Shaping a minibinder against HisIE

The target is the histidine biosynthesis bifunctional protein HisIE, of which this sequence may represent one domain: MTGEPRPEFSRGLVPAIAQDAETGEVLMLAYQDEEAWDRTLATGRAWFHSRSRGLWQKGATSGNVLDIVEVRLDCDRDTVLLRVRPAGPTCHTGARSCFDVGGTIRRS

The site lies mostly on beta strands, where hydrophobic side chains form a patch bordered by loops with several acidic residues. We start from a minibinder of 71 residues: GDDDDDDDDEELAKGIAKRLKKQNPDLKASDDEIKEIAKDVAKALKKIFPDDPEKVKEEGAKLVAKALKES

Here is the predicted structure of the unmutated complex.
């Protein structure tokens, strides 16, 4: 609906920070114009704008895209927070999360 | 209040820029470009790390460096 906020693009590009939604790690800073913002919402993947490249998608070549989990704006709508899930080559097979971290419980 | 945000953001941005230049002496960005980006990052990271200004400065310098070095 019309209640969805938008960044304030009238002054140019808006900074966008990507944060890992699971770990809280800050991953990168880039910038968005209106087209990059619209593509990010439409595709669920992080798109940015830079002077040297114009419109670009993070990970388009490497496959290490940033899947959008949540998008937040500050109250001034001049900074974008992209909470993402990085899509790496290892995918989420759970191998690392299964780390036997449940601990070692021995019953004798 | 409105008045606290400007002072905090400016101080954090100065710290980011200082760390950035120290850690990246070969950086070719102009002072104005660094200042603008550092201010953007300070504002954003303060929301992520609201009680840790040193973390904001450390992570901010890394983020700005990555952003300025993109190809």
């Amino acid at each position: 609906m019309t209640g969805e906020p938008r960044p304030e693009f009238s002054r140019g590009l808006v900074p966008a920070i990507a944060q890992d939604a699971e770990t809280g790690e800050v991953l990168m800073l880039a910038y968005q114009d209106e087209e990059a913002w619209d593509r990010t919402l439409a595709t669920g993947r992080a798109w940015f704008h830079s002077r040297s490249r114009g419109l670009w998608q993070k990970g388009a070549t490497s496959g290490n895209v940033l899947d959008i989990v949540e998008v937040r704006l500050d109250c001034d709508r001049d900074t974008v927070l992209l909470r993402v899930r990085p899509a790496g080559p290892t995918c989420h097979t759970g191998a690392r999360s299964c780390f036997d971290v449940g601990g070692t419980i021995r019953r004798s | 209040g409105d008045d606290d945000d400007d002072d905090d953001d400016e101080e954090l941005a100065k710290g980011i820029a200082k760390r950035l230049k120290k850690q990246n002496p070969d950086l070719k960005a102009s002072d104005d470009e660094i200042k603008e980006i550092a201010k953007d990052v300070a504002k954003a990271l303060k929301k992520i790390f609201p009680d840790d200004p040193e973390k904001v400065k450390e992570e901010g310098a890394k983020l700005v460096a990555k952003a300025l070095k993109e190809s």

All structures and effects on binding described here come from computational prediction, and none from an experiment. At the start, the binder lays helices 2 and 3 across target residues P15, I17, V26, M28 and L29. Each variant is made from the running best and compared with it.

We begin with K18A, in helix 1 of the binder, where the lysine has no lasting contact with the target. Predicted affinity is similar to that of the running best, so K18 stays. The alanine makes no lasting contact either, and although binder A67 loses its packing against target L29, the loss has no evident cost.

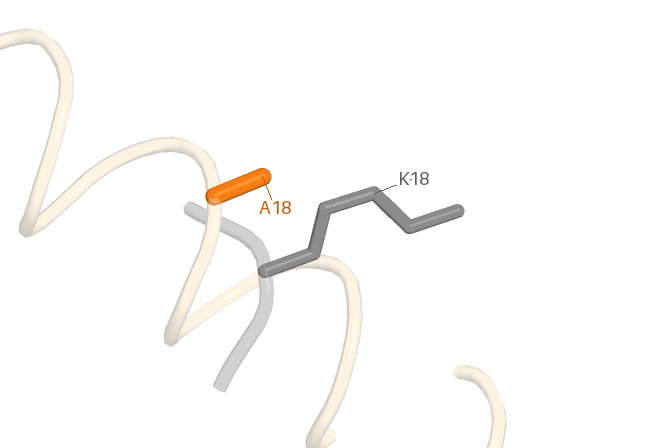
K18A, with the old side chain in gray and the new in orange; target residues, blue in the close-ups, are too distant to appear here. These views use one predicted model apiece and draw its polar contacts as dashes; the discussion ignores those that don't recur across predictions.

L45Q changes a helix 2 leucine that rests against target I17 and V26. The predicted verdict is that binding worsens, and L45 is kept. The variant cannot be placed on the target with confidence. A likely reason is that glutamine brings a polar amide to hydrocarbon side chains that offer it no hydrogen bonds.

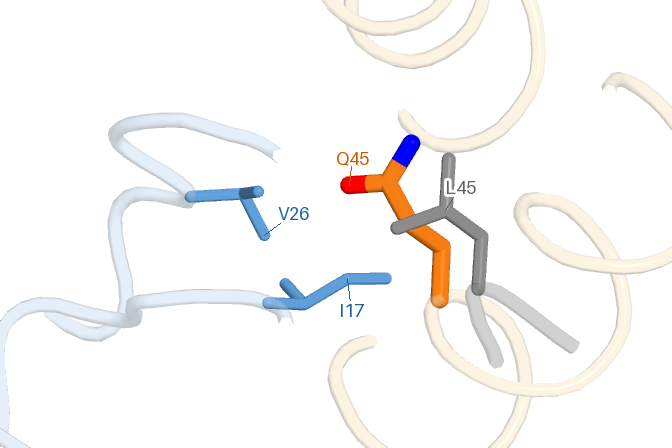
L45Q in the binder, beside target I17 and V26.

The next variant pairs D40S with K43Y in helix 2. Binder D40 lies against target P15 and hydrogen bonds to Y31, while binder K43 forms salt bridges with target D76 and D78. The computed consequence for complex formation is a large loss, and both mutations are dropped. No reliable binding arrangement emerges. Serine may be too short for the hydrogen bond, and tyrosine lacks the charge for the salt bridges, but we cannot apportion the damage.

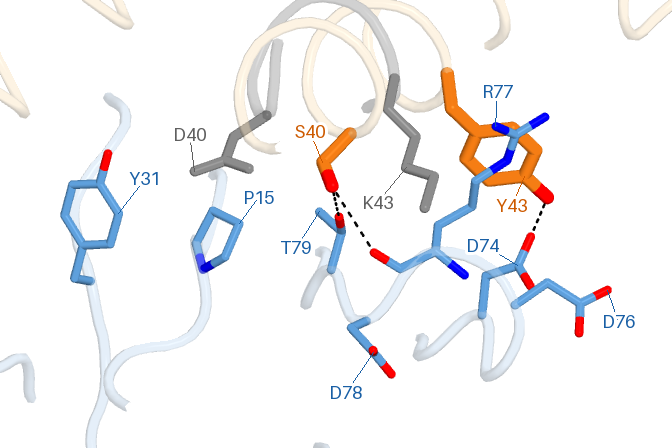
D40S and K43Y, with target residues including P15, Y31, D76 and D78.

V41A shortens a helix 2 valine that packs against target L29. Introduced into this binder, it is a predicted improvement, and the variant becomes the running best. The alanine only grazes L29, binder D40 gains packing against target Y31, and binder L45 loses its contact with target I17. Perhaps the smaller side chain lets the helix settle more comfortably; alanine also favors helices more than valine does.

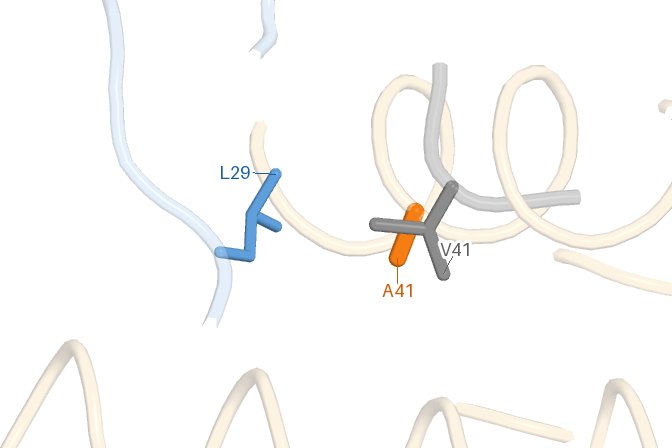
V41A in the binder, next to target L29.

In helix 3, L63Y replaces a leucine that sits against target V26, M28 and L29. This binder is expected to be far looser than the running best, so L63 remains. Its placement on the target is uncertain. Plausibly, a space that suits leucine cannot take a longer, rigid ring tipped with a hydroxyl.

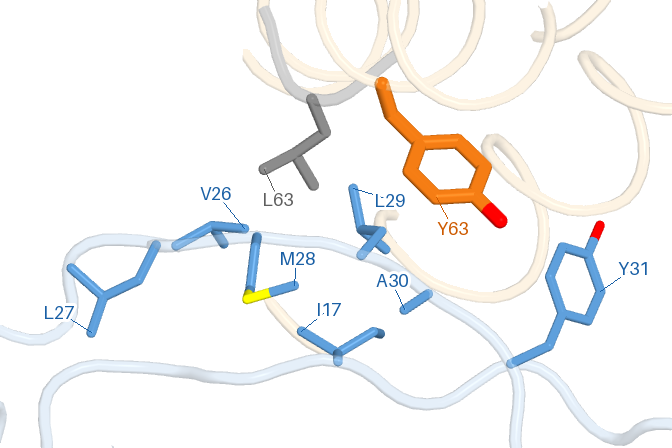
L63Y, with target I17 and the stretch from V26 to Y31.

D40T and E70N come together. Binder D40 now packs against target P15 and Y31 and still hydrogen bonds to Y31, whereas binder E70, in helix 3, just brushes target R53 and K58. The modelled effect on binding is strongly detrimental, and neither is kept. T40 retains P15 but loses both interactions with Y31, and N70 has no persistent partner. Losing Y31 seems the likelier cause, though this pair cannot prove it.

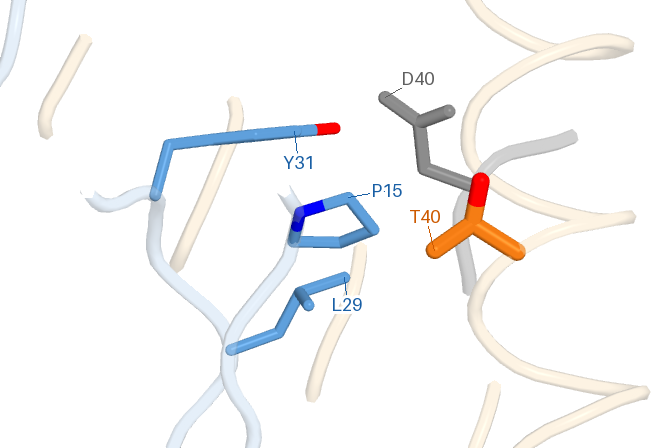
D40T, with target P15, L29 and Y31.

A41R puts arginine where the binder's alanine lightly touches target L29. Against the running best, predicted affinity is far lower, and A41 stays. No dependable complex is obtained, probably because a long, charged side chain finds neither room nor a countercharge over this hydrophobic surface.

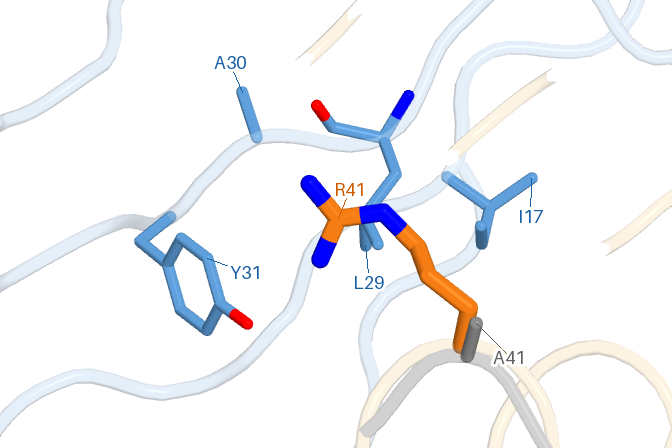
A41R laid onto the earlier design's pose, with target I17, L29, A30 and Y31.

E70D shortens the binder glutamate that skims target R53 and K58. The verdict is that predicted binding holds steady, so E70 is retained. The aspartate makes only glancing contact with target S52 and R53, while binder L45 regains target I17. Keeping the same charge at a loosely engaged edge presumably changes little.

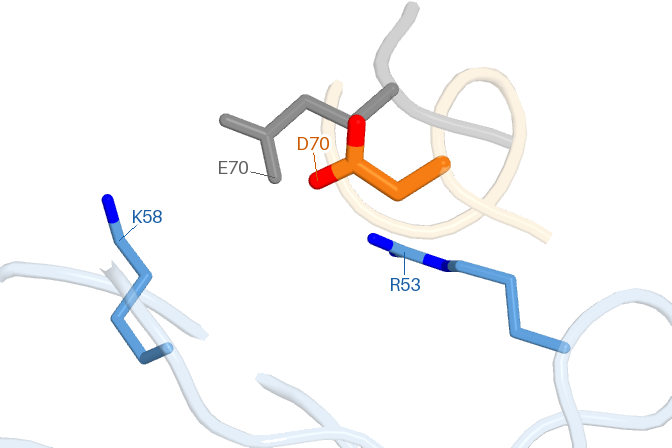
E70D, near target R53 and K58.

Now consider E36S with A44I, both in helix 2. Binder E36 has no stable target contact, and A44 lies against target I17. For complex formation the prediction is a gain, and both mutations are carried forward. S36 remains unengaged, but I44 reaches target P15, A16, I17 and T79. Binder K43 also gains packing against target T79, and binder L45 and L63 against I17. Isoleucine appears to fill space that alanine leaves empty, although its contribution is not separated from that of E36S.

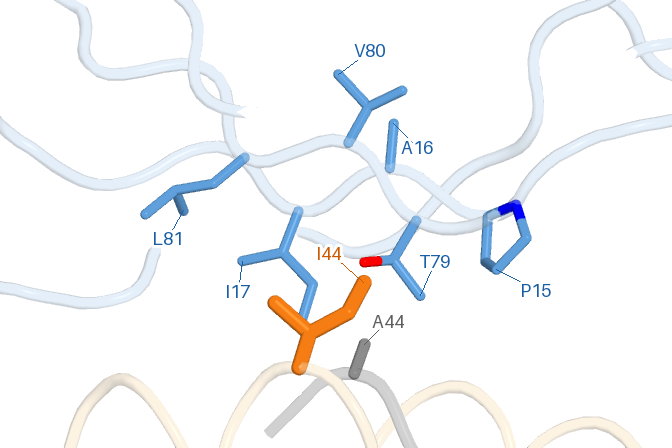
A44I, with target P15, A16, I17, T79, V80 and L81.

A41L and L63D alter both contacting helices. Binder A41 grazes target I17 and L29, and binder L63 packs against target I17, V26 and M28. Introduced together, they are a large predicted setback and are discarded. The binder has no well-defined position on the target. Leucine may crowd position 41, and aspartate would bury a charge among hydrophobic groups; either could suffice.

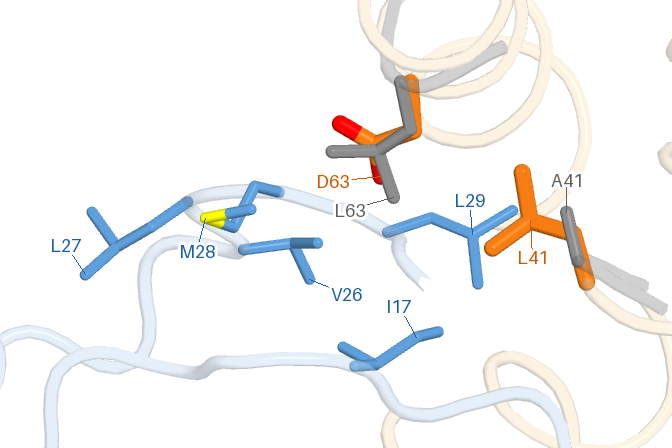
A41L and L63D, with target I17, V26, L27, M28 and L29.

Another pair is I37L with F49L. Binder I37, in helix 2, makes marginal contact with target L29 and Y31, and F49, in the loop after that helix, rests on target V26. The variant is predicted to bind more loosely than the running best and is set aside. L37 packs against Y31, but L49 scarcely reaches V26. Reduced cover of V26 may be responsible, though the altered shape at position 37 could also matter.

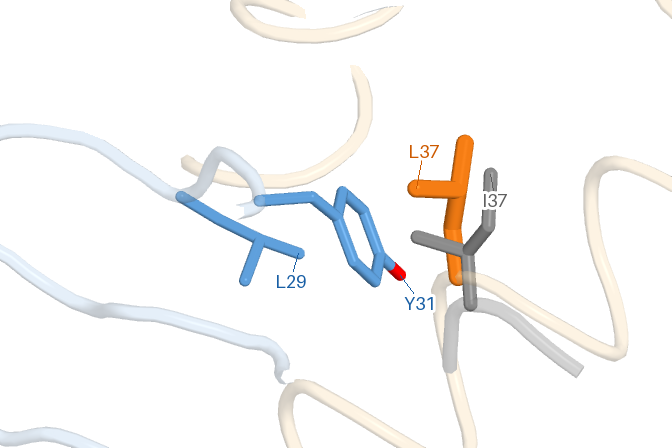
I37L, beside target L29 and Y31.

S71D changes the binder's terminal serine, which brushes target S52. The computed effect on binding is neutral, and S71 stays. The aspartate hydrogen bonds to target S50 and S52, with a backbone hydrogen bond to S52 as well, while binder I48 loses its packing against target L81. Exposed hydrogen bonds compete with water, so they may gain little, or the lost packing may offset them.

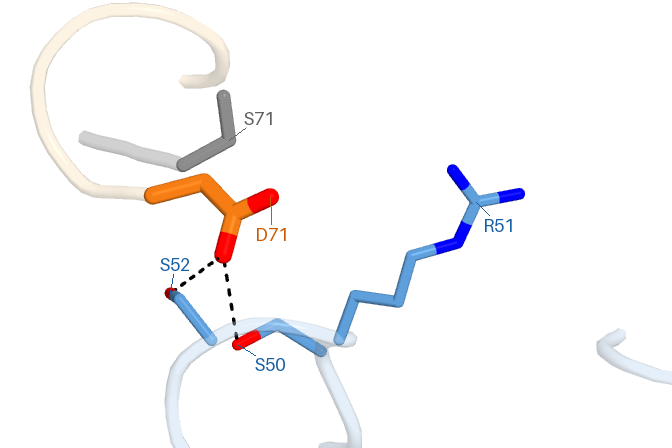
S71D, with target S50, R51 and S52.

A41F places an aromatic ring where the binder's alanine just reaches target I17 and L29. Affinity is predicted to be far lower than for the running best, so the mutation is dropped. Phenylalanine does pack against both residues, and binder I48 gains I17, but binder I44 loses target A16 and binder L63 loses I17. The ring may prop its neighbors out of position, so added contact at one residue need not help the whole interface.

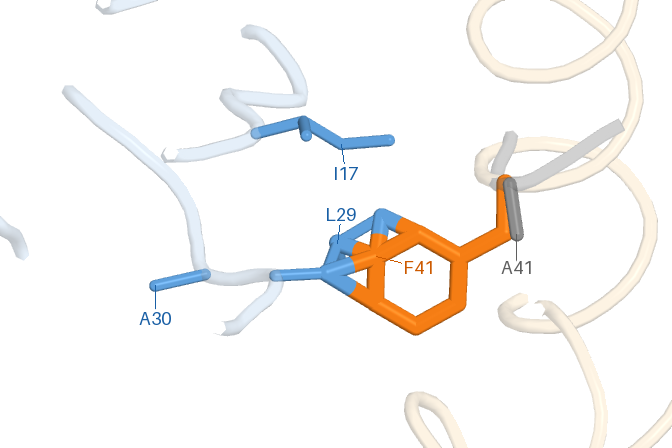
A41F, with target I17, L29 and A30.

L45Q returns, now in a binder carrying S36, A41 and I44, with the leucine again against target I17 and V26. The predicted verdict is much worsened binding, and L45 is kept. Q45 holds no lasting contact. Binder K43 loses its salt bridge to target D78 and its packing against T79, and binder I44 loses target A16. In exchange, binder I44 and L63 reach target L29, and binder E70 forms a salt bridge with target R53. This suggests that the binder shifts into a poorer fit without the leucine.

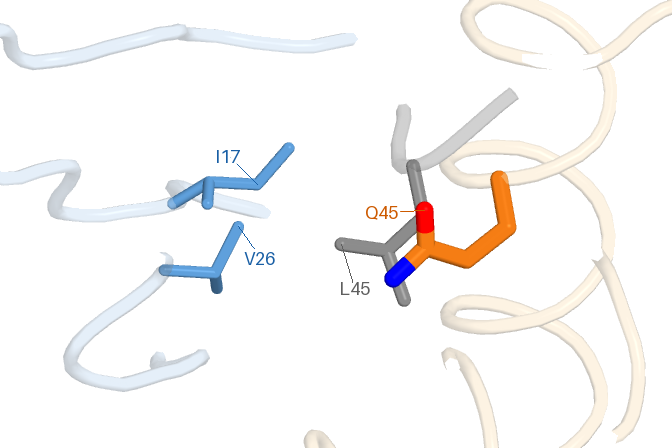
L45Q in this later background, with target I17 and V26.

A67Y enlarges a helix 3 alanine that is in faint contact with target L29. The expected consequence for complex formation is a gain, and this variant becomes the running best. The tyrosine lies against target A30 and Y31. It probably extends the packed surface to a part of the strand that alanine cannot reach.

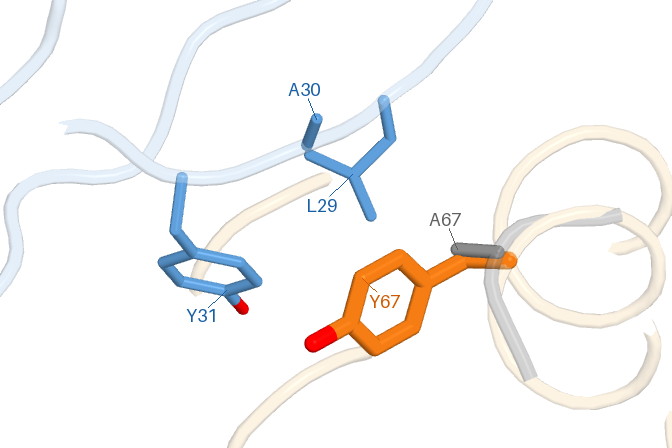
A67Y, with target L29, A30 and Y31.

D40W and A41I change adjacent residues in helix 2. Binder D40 packs against target P15 and Y31 and hydrogen bonds to the latter, while binder A41 skims target I17 and L29. In this binder the pair is a large predicted setback, and neither is adopted. No trustworthy placement is found. Tryptophan gives up the carboxylate and both mutations add bulk, so lost hydrogen bonding and crowding are both plausible.

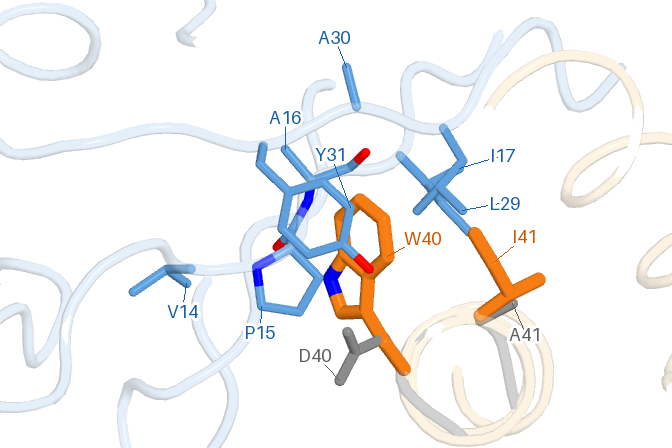
D40W and A41I laid onto the earlier design's pose, with target residues including P15, I17, L29 and Y31.

The best design overall carries E36S, V41A, A44I and A67Y. It is predicted to bind far better than the start, and its interface is modelled with confidence. Its sequence is: GDDDDDDDDEELAKGIAKRLKKQNPDLKASDDEIKSIAKDAAKILKKIFPDDPEKVKEEGAKLVAKYLKES

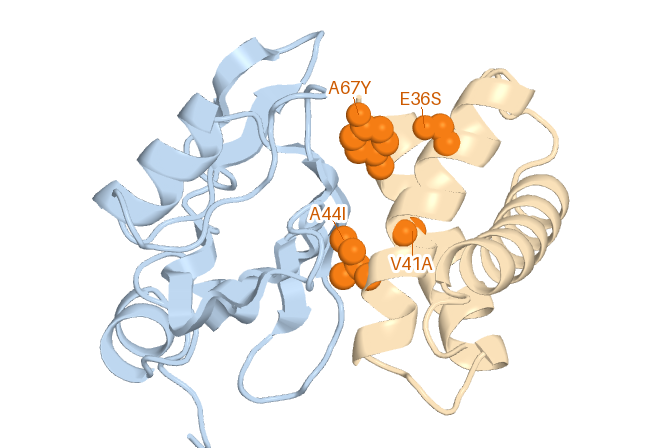
The final complex, with the target in pale blue, the binder in pale orange and the side chains that differ from the start as orange spheres.

The predictions favor a hydrophobic center with carefully matched side chain sizes. Binder I44 spans target P15, A16, I17, T79 and L81, and the leucines at binder positions 45 and 63 cover target I17 and V26. Binder I48, F49 and E59 also gather around V26. Position 41 does best with alanine among the residues tried, whereas position 67 has room for a tyrosine against target A30 and Y31.

Around that center, the favored design keeps polar partners: binder D40 hydrogen bonds to target Y31, binder K43 pairs with target D78, and binder K66 hydrogen bonds to the backbone of target L27. The evidence here is less direct, since D40 and K43 change only in paired mutations and K66 is never varied. The predictions argue against bulk at position 41, glutamine at 45, and tyrosine or probably a charge at 63, and they show no clear reward for extra hydrogen bonds at the binder's tail.